Interviewer: What is the target?

Designer: A DUF1735 domain-containing protein from Niabella ginsenosidivorans, possibly just one domain of it.

Interviewer: The target sequence is: MVLSGCKGCSFSKGFSKDLNTKLSVTYNGFTAERFALVDANMQPLKDNRVQGNSSFSLVAYNIANYTLADNKAYPACEMTLNDDAGKTLLHAPDIFAEKAPDGVSAENGKYVTVTATYTIPAALKGKTLHAIVRVTDRKNPGNVILMKDDVIVQ

The starting design, a 93-residue minibinder, is: MKKKKITYKKLKKIVKKYKKEFKKILPDLDIDKFIKLFLKVLEKDDDAFQAGEYEEPKDGLKLSVYYFPQPGKLPNSIIDAFVLLYKLLNKEK

Computed backbone of the complex, before any changes:
């Protein structure tokens, strides 16, 4: 029973891996209804090949159960892109905190979809990149969704 | 606060221009119904469109987050189409 976490806690824990897209997800505390690797036109990718001079996204659909504080939810999202030597090419510790520091109302934060988009220059064609998206909850450090994908830039 | 600088006419123009891409997401696309839904989401709470800001571009490498808080669950294809429309709106600016 690999997906079992703290069963007496009322929160979920688990993981999934898509063998074709290489999308790997671990979650604790909360999770999304679905996860996807999509291209610049929001079409699901069938493998882990992405286009240079274009973009791709990791998506977590309809995340529920953010912890509320003062009738607000406080979503956060950290993004990292590393090369295959382990060098960090770009890191954003919480892209959303500066844009929405006051959170969202509990009613509007009942479901949250996060689309984390990587725009890849043509110069990176031929490289293998490691995308890491960490979706968190500013009011509950136990609420973590970690999406990873090793992509080949064409 | 996301003021209504986004007009129905402008949205319809964009969706028509990229109709092929939108129909791949929504095969049964009804342009007017889709735009009305998008605008209704915008009118609910400005928090729904706190997404799309960029932290730091680097040599053409860019990270972006689109964030859609919603009071009710939406179908994934509708969400993807909203994100695409929002991306194309920002591109036109």
């Amino acid at each position: 029973m690999v997906l079992s976490g703290c069963k007496g806690c009322s929160f979920s824990k688990g993981f999934s891996k898509d063998l074709n897209t290489k999308l790997s997800v671990t979650y604790n505390g909360f999770t999304a209804e679905r996860f996807a690797l999509v291209d610049a036109n929001m079409q699901p990718l069938k493998d882990n090949r992405v286009q240079g001079n274009s973009s791709f996204s990791l998506v977590a659909y309809n995340i529920a159960n953010y912890t509320l504080a003062d009738n607000k939810a406080y979503p956060a999202c950290e993004m990292t892109l590393n090369d295959d030597a382990g060098k960090t090419l770009l890191h954003a510790p919480d892209i959303f905190a500066e844009k929405a520091p006051d959170g969202v109302s509990a009613e509007n934060g009942k479901y949250v979809t996060v689309t984390a988009t990587y725009t890849i220059p043509a110069a990176l064609k031929g490289k293998t990149l490691h995308a890491i998206v960490r979706v968190t909850d500013r009011k509950n450090p136990g609420n973590v969704i970690l999406m990873k994908d090793d992509v080949i830039v064409q | 606060m996301k003021k209504k600088k986004i007009t129905y006419k402008k949205l319809k123009k964009i969706v028509k221009k990229y109709k092929k891409e939108f129909k791949k997401i929504l095969p049964d696309l009804d342009i007017d119904k889709f735009i009305k839904l998008f605008l209704k989401v915008l009118e609910k709470d400005d928090d729904a469109f706190q997404a799309g800001e960029y932290e730091e571009p680097k040599d053409g490498l860019k990270l972006s987050v689109y964030y859609f808080p919603q009071p009710g669950k939406l179908p994934n294809s509708i969400i993807d189409a909203f994100v695409l429309l929002y991306k194309l709106l920002n591109k036109e600016k």

Where does it sit?

Designer: Its second strand pairs with the target strand from Y111 to T119. Side chains reach a hydrophobic patch around target M79, L90 and F96, while the binder's third helix lies against target M42 and Y61. All structures and binding effects here are predicted, not measured.

Interviewer: With that design as parent, what does E55->D + Y66->H do?

Designer: Predicted binding is essentially unchanged, so the parent stays. Binder position 55 has no steady contact either way. H66 loses tyrosine's packing on target T115 but keeps the backbone hydrogen bond, which may matter more.

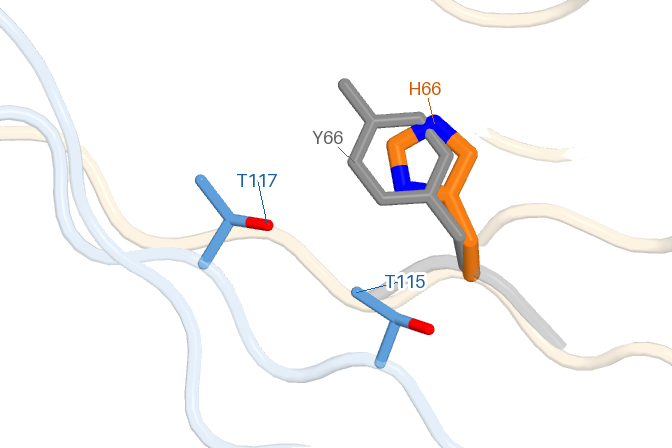
Y66->H beside target T115 and T117, with the old side chain gray, the new one orange and target residues blue. Dashes in these pictures mark polar contacts in a single prediction; the text goes by what most predictions agree on, which may be fewer bonds.

Interviewer: And L74->D + N76->H?

Designer: It is predicted to bind about as well and is set aside. Loop position 74 bonds to target N62 through its backbone, which aspartate can also do. H76 keeps target Y61 and adds hydrogen bonds to E33 and R34, without evident benefit.

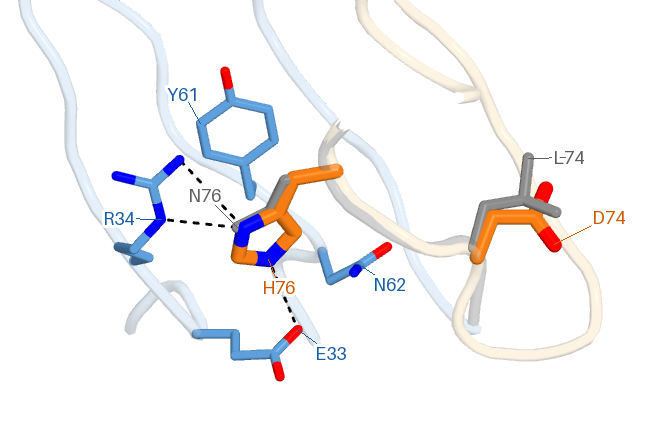
N76->H + L74->D near target E33, R34, Y61 and N62.

Interviewer: What about D45->S + Y66->F?

Designer: This variant is predicted to bind more tightly and becomes the parent. S45 gives up aspartate's hydrogen bond to target N108, but the backbone of binder K44 gains one. F66 keeps its strand pairing, and binder Y67 shifts from target V104 and V112 toward C77. The interface may settle better, though neither replacement can be credited alone.

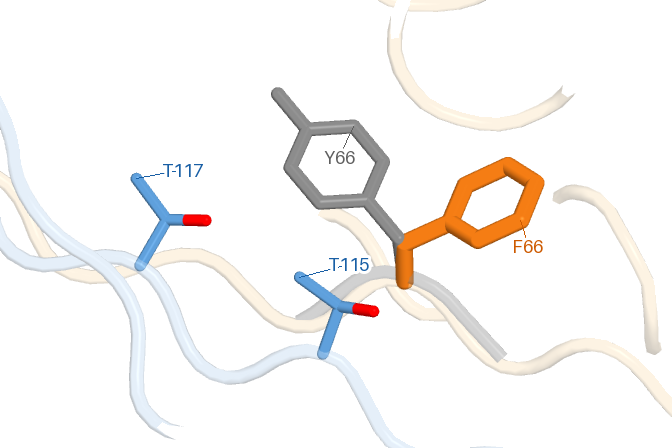
Y66->F beside target T115 and T117.

Interviewer: How does S64->L + V83->E fare?

Designer: It is predicted to bind far more weakly and is dropped. L64 still pairs with target T117, and E83 adds a hydrogen bond to T115, but binder L61 and L63 lose some packing. Leucine may crowd the strand, or glutamate may pay heavily for shedding water beside target M42, where valine sits naturally.

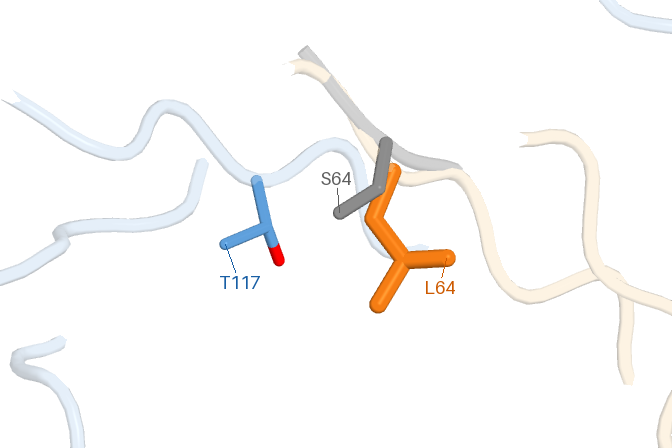
S64->L beside target T117.

Interviewer: What happens with E56->L + D59->F?

Designer: Predicted binding hardly moves, and the parent stands. In this binder loop, L56 only grazes target L89 and L90, whereas glutamate packs on L90. F59, like aspartate, just brushes P121. Hydrophobic groups presumably earn little unless they are buried.

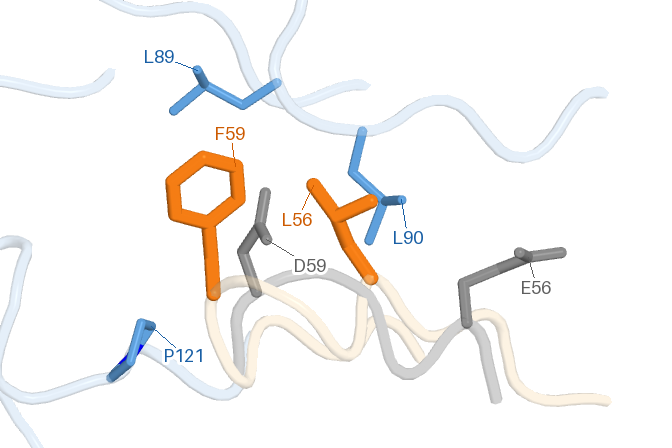
E56->L + D59->F near target L89, L90 and P121, with the old binder overlaid on the new pose.

Interviewer: And I25->L + D46->P + Y67->I + N76->I?

Designer: The combination is predicted to improve binding and is the new parent. L25, in the first helix, packs on target M42 and Q43, which isoleucine only skims. I76 extends from target Y61 to E33 and R34. I67, a good strand former, keeps P75 and F96 but releases C77 and V114, while P46 forfeits hydrogen bonds to S105 and N108. Better packing may outweigh those losses, but the shares are unknown.

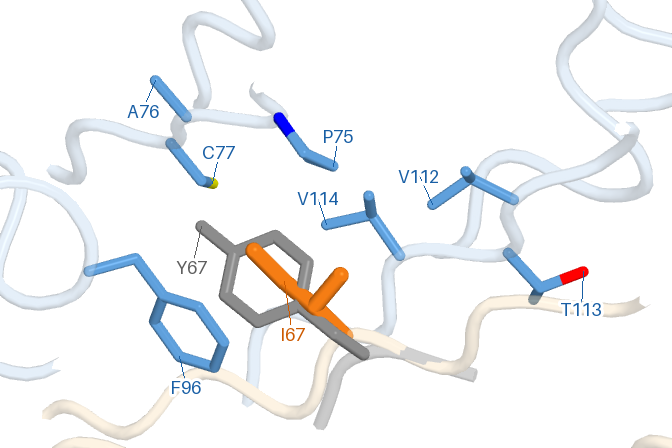
Y67->I among target P75, C77, F96 and V114.

Interviewer: What does Y54->F + I79->Q bring?

Designer: No real change in predicted binding, so it is not kept. F54, in the first strand, retains target L90 and A92 and adds H91. Q79 trades packing on target Y61 and T113 for hydrogen bonds to N62 and T113, apparently an even exchange.

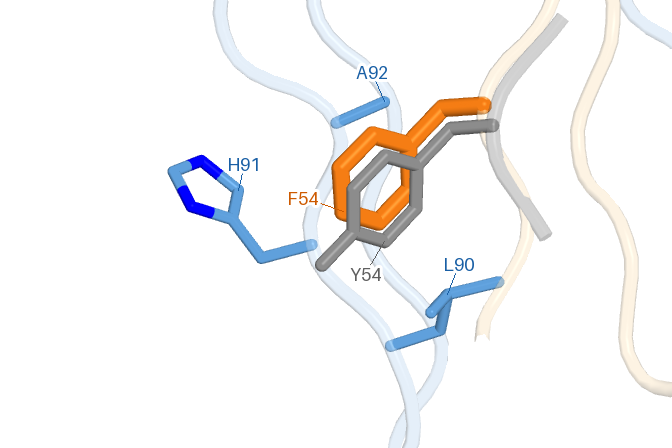
Y54->F beside target L90, H91 and A92.

Interviewer: And E53->D + I76->H?

Designer: Predicted binding stays level, and the parent remains. Position 53 is peripheral with either acid. H76 loses target E33 but still packs on R34 and Y61, suggesting that this helix position accepts varied chemistry.

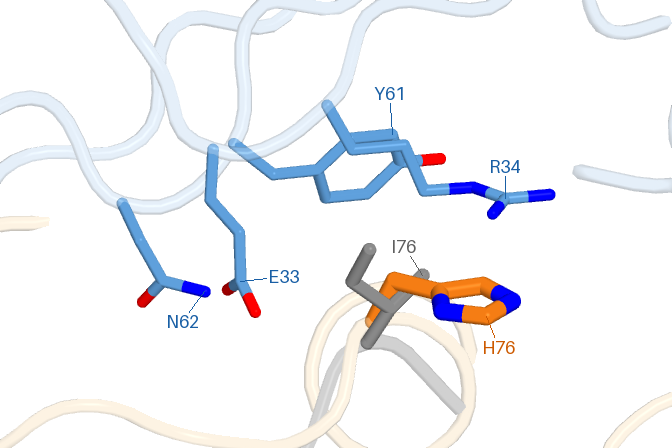
I76->H near target E33, R34, Y61 and N62.

Interviewer: How about L25->P + K44->I + Q50->R + P69->D?

Designer: That is predicted to impair binding severely and is discarded. No reliable pose emerges, so the new contacts cannot be read. In the parent, these positions meet target M42 and Q43, N108, F96 and V104, respectively. Proline could disrupt the first helix, and new charges may suit F96 and V104 poorly, but these are guesses.

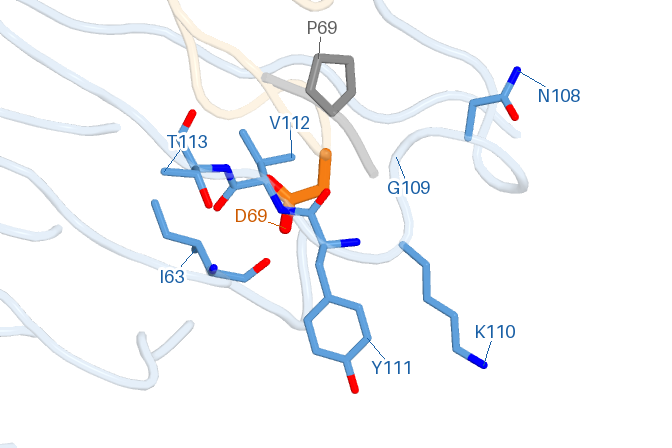
P69->D near target N108 through T113, with the variant overlaid on the parent's pose.

Interviewer: What about Y54->E + G72->K?

Designer: It is predicted to bind much like the parent, which stays. E54 abandons tyrosine's packing on target L90 and A92, and loop residue K72 only brushes Y111, as glycine does. The ring at 54 appears dispensable.

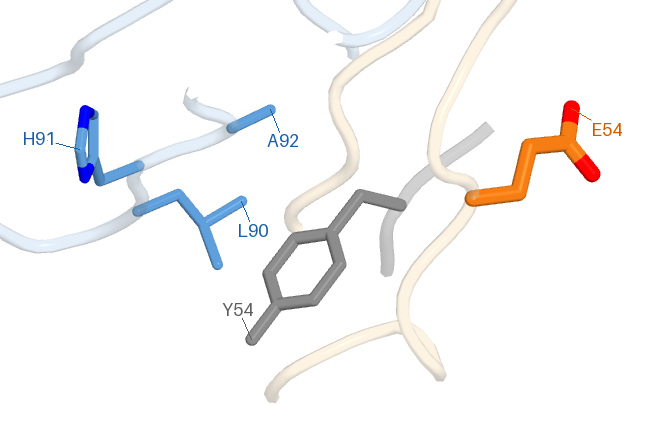
Y54->E near target L90, H91 and A92.

Interviewer: And Y54->I + P71->D?

Designer: Predicted binding is again similar, and nothing carries forward. I54 also loses steady contact. D71, like proline, lies at the fringe of target E107, N108 and K110, probably too loosely for its charge to matter.

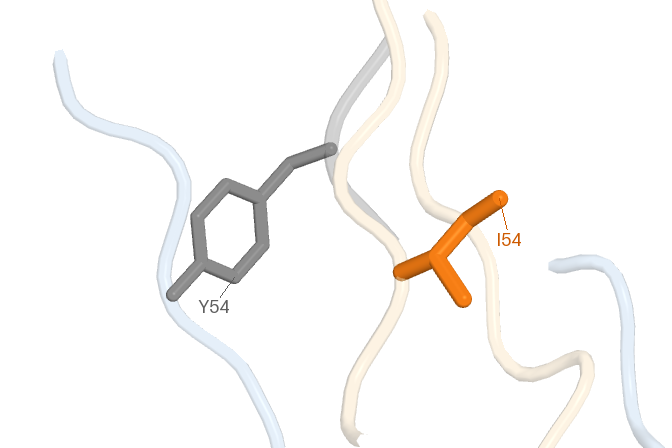
Y54->I, with the old binder overlaid on the new pose and no target residue close enough to draw.

Interviewer: What does I79->L + V83->I do?

Designer: It leaves predicted binding about the same, so the parent holds. Along the third helix, L79 keeps target Y61 but loses T113, while I83 keeps M42 and adds T115. These conservative replacements seem merely to redistribute the packing.

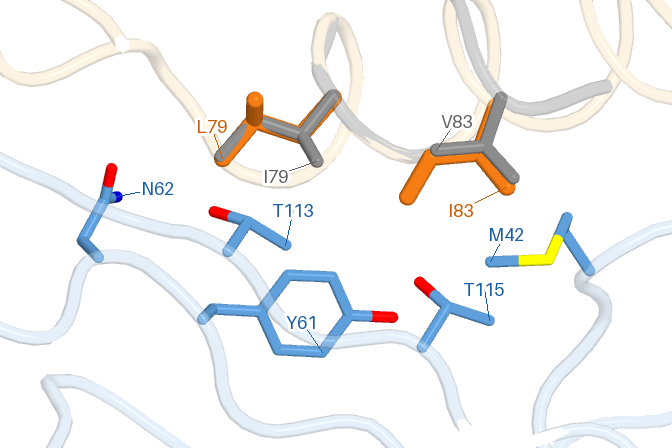
I79->L + V83->I near target M42, Y61, T113 and T115.

Interviewer: And Y54->K + L63->M + F68->L + L74->M?

Designer: The predicted effect is neutral, and the variant is left behind. Flexible M63 preserves leucine's contacts with target M79, L90, H91, A92 and Y118, and adds T80. K54 moves to target I95. Positions 68 and 74 keep their backbone bonds to T113 and N62, which may explain their tolerance.

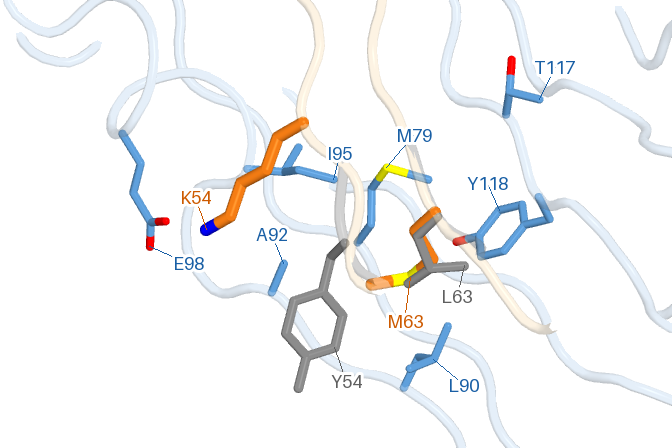
L63->M + Y54->K near target M79, L90, A92, I95 and Y118.

Interviewer: What about K62->L + F66->Y?

Designer: Predicted binding barely differs, and the parent is retained. L62 loses lysine's packing on target T119, and Y66 regains packing on T115, with both backbone pairings intact. Phenylalanine therefore seems to have no clear advantage here.

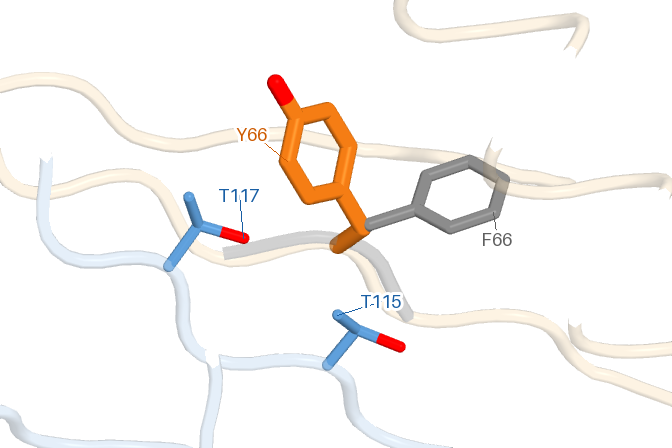
F66->Y beside target T115 and T117.

Interviewer: How does P69->A + N90->Y fare?

Designer: Tighter binding is predicted, making this the parent. A69 keeps target V104 and adds N108. Binder S45 and D47 gain hydrogen bonds to N108, while K44 loses its own. Replacing proline may relax the strand against that target loop. Position 90, in the third helix, has no steady contact before or after, though an indirect contribution is possible.

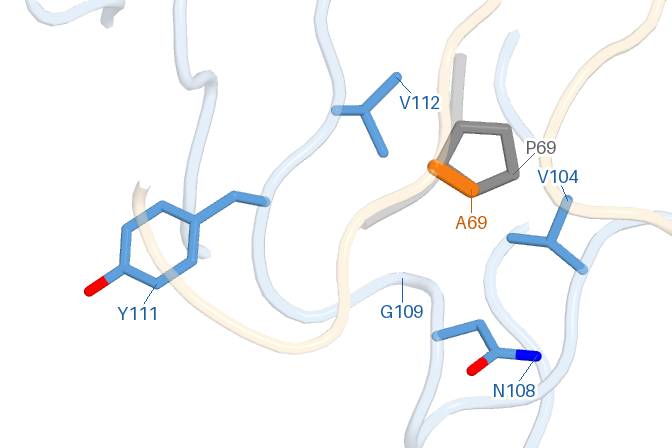
P69->A near target V104, N108, Y111 and V112.

Interviewer: And D47->L + A51->W + L63->F + Q70->S?

Designer: This one is predicted to bind more weakly and is not adopted. L47 exchanges a hydrogen bond to target N108 for packing on V104, and W51 only grazes I95. Rigid F63 loses target H91 and Y118, perhaps fitting less well than leucine or methionine. S70 keeps backbone pairing but loses glutamine's bonds to N62 and T113. Several of these could contribute.

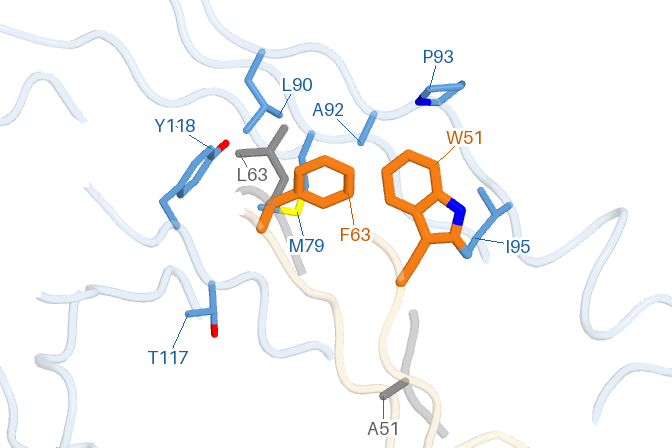
L63->F + A51->W near target M79, L90, A92, I95 and Y118.

Interviewer: What about E55->F + F66->N + Q70->Y + I79->E?

Designer: It is predicted to impair binding, so the parent stays. F55 remains peripheral, and N66 loses packing on target T117. Y70 loses the N62 and T113 bonds, and binder L74 also lets go of N62. E79 bonds to T113 but leaves Y61. Neutral glutamine is tolerated at 79, so the charge may be costly, as may losing Q70, though neither is isolated.

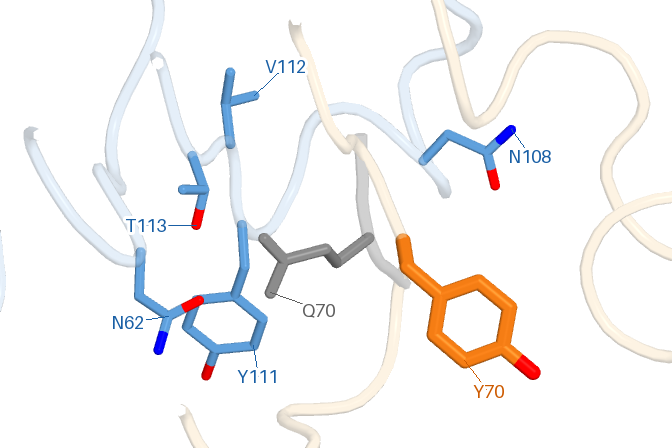
Q70->Y near target N62, N108, Y111 and T113.

Interviewer: Which design is best overall?

Designer: The one carrying I25->L + D45->S + D46->P + Y66->F + Y67->I + P69->A + N76->I + N90->Y. It is predicted to bind far more tightly than the start, with a confidently modelled interface.

Its sequence is: MKKKKITYKKLKKIVKKYKKEFKKLLPDLDIDKFIKLFLKVLEKSPDAFQAGEYEEPKDGLKLSVFIFAQPGKLPISIIDAFVLLYKLLYKEK

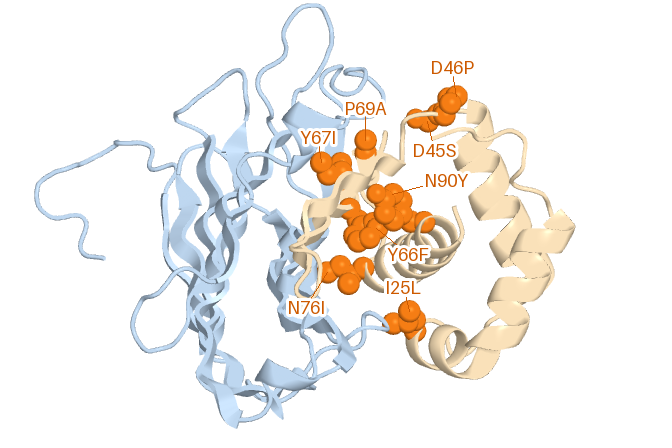
The final complex, with the target pale blue, the binder pale orange and side chains differing from the start as orange spheres.

Interviewer: So what does this target want from a binder?

Designer: The predictions favor backbone pairing from binder positions 62, 64, 66, 68 and 70 along target Y111 to T119. Between them belong nonpolar side chains: leucine or methionine at 63 against target M79 and L90, valine at 65, isoleucine at 67 against P75 and F96, and small alanine at 69. Binder L61 extends that hydrophobic face.

Around the strand, they favor glutamine at 70 for target N62 and T113, polar residues at 45 and 47 for N108, leucine at 25 and valine or isoleucine at 83 for M42, and uncharged residues at 76 and 79 for Y61. Position 54 is permissive.

The tentative things to avoid, since each appears only in combination, are proline at 25, acids at 69, 79 or 83, extra bulk at 64, an aromatic ring at 63 and the loss of Q70.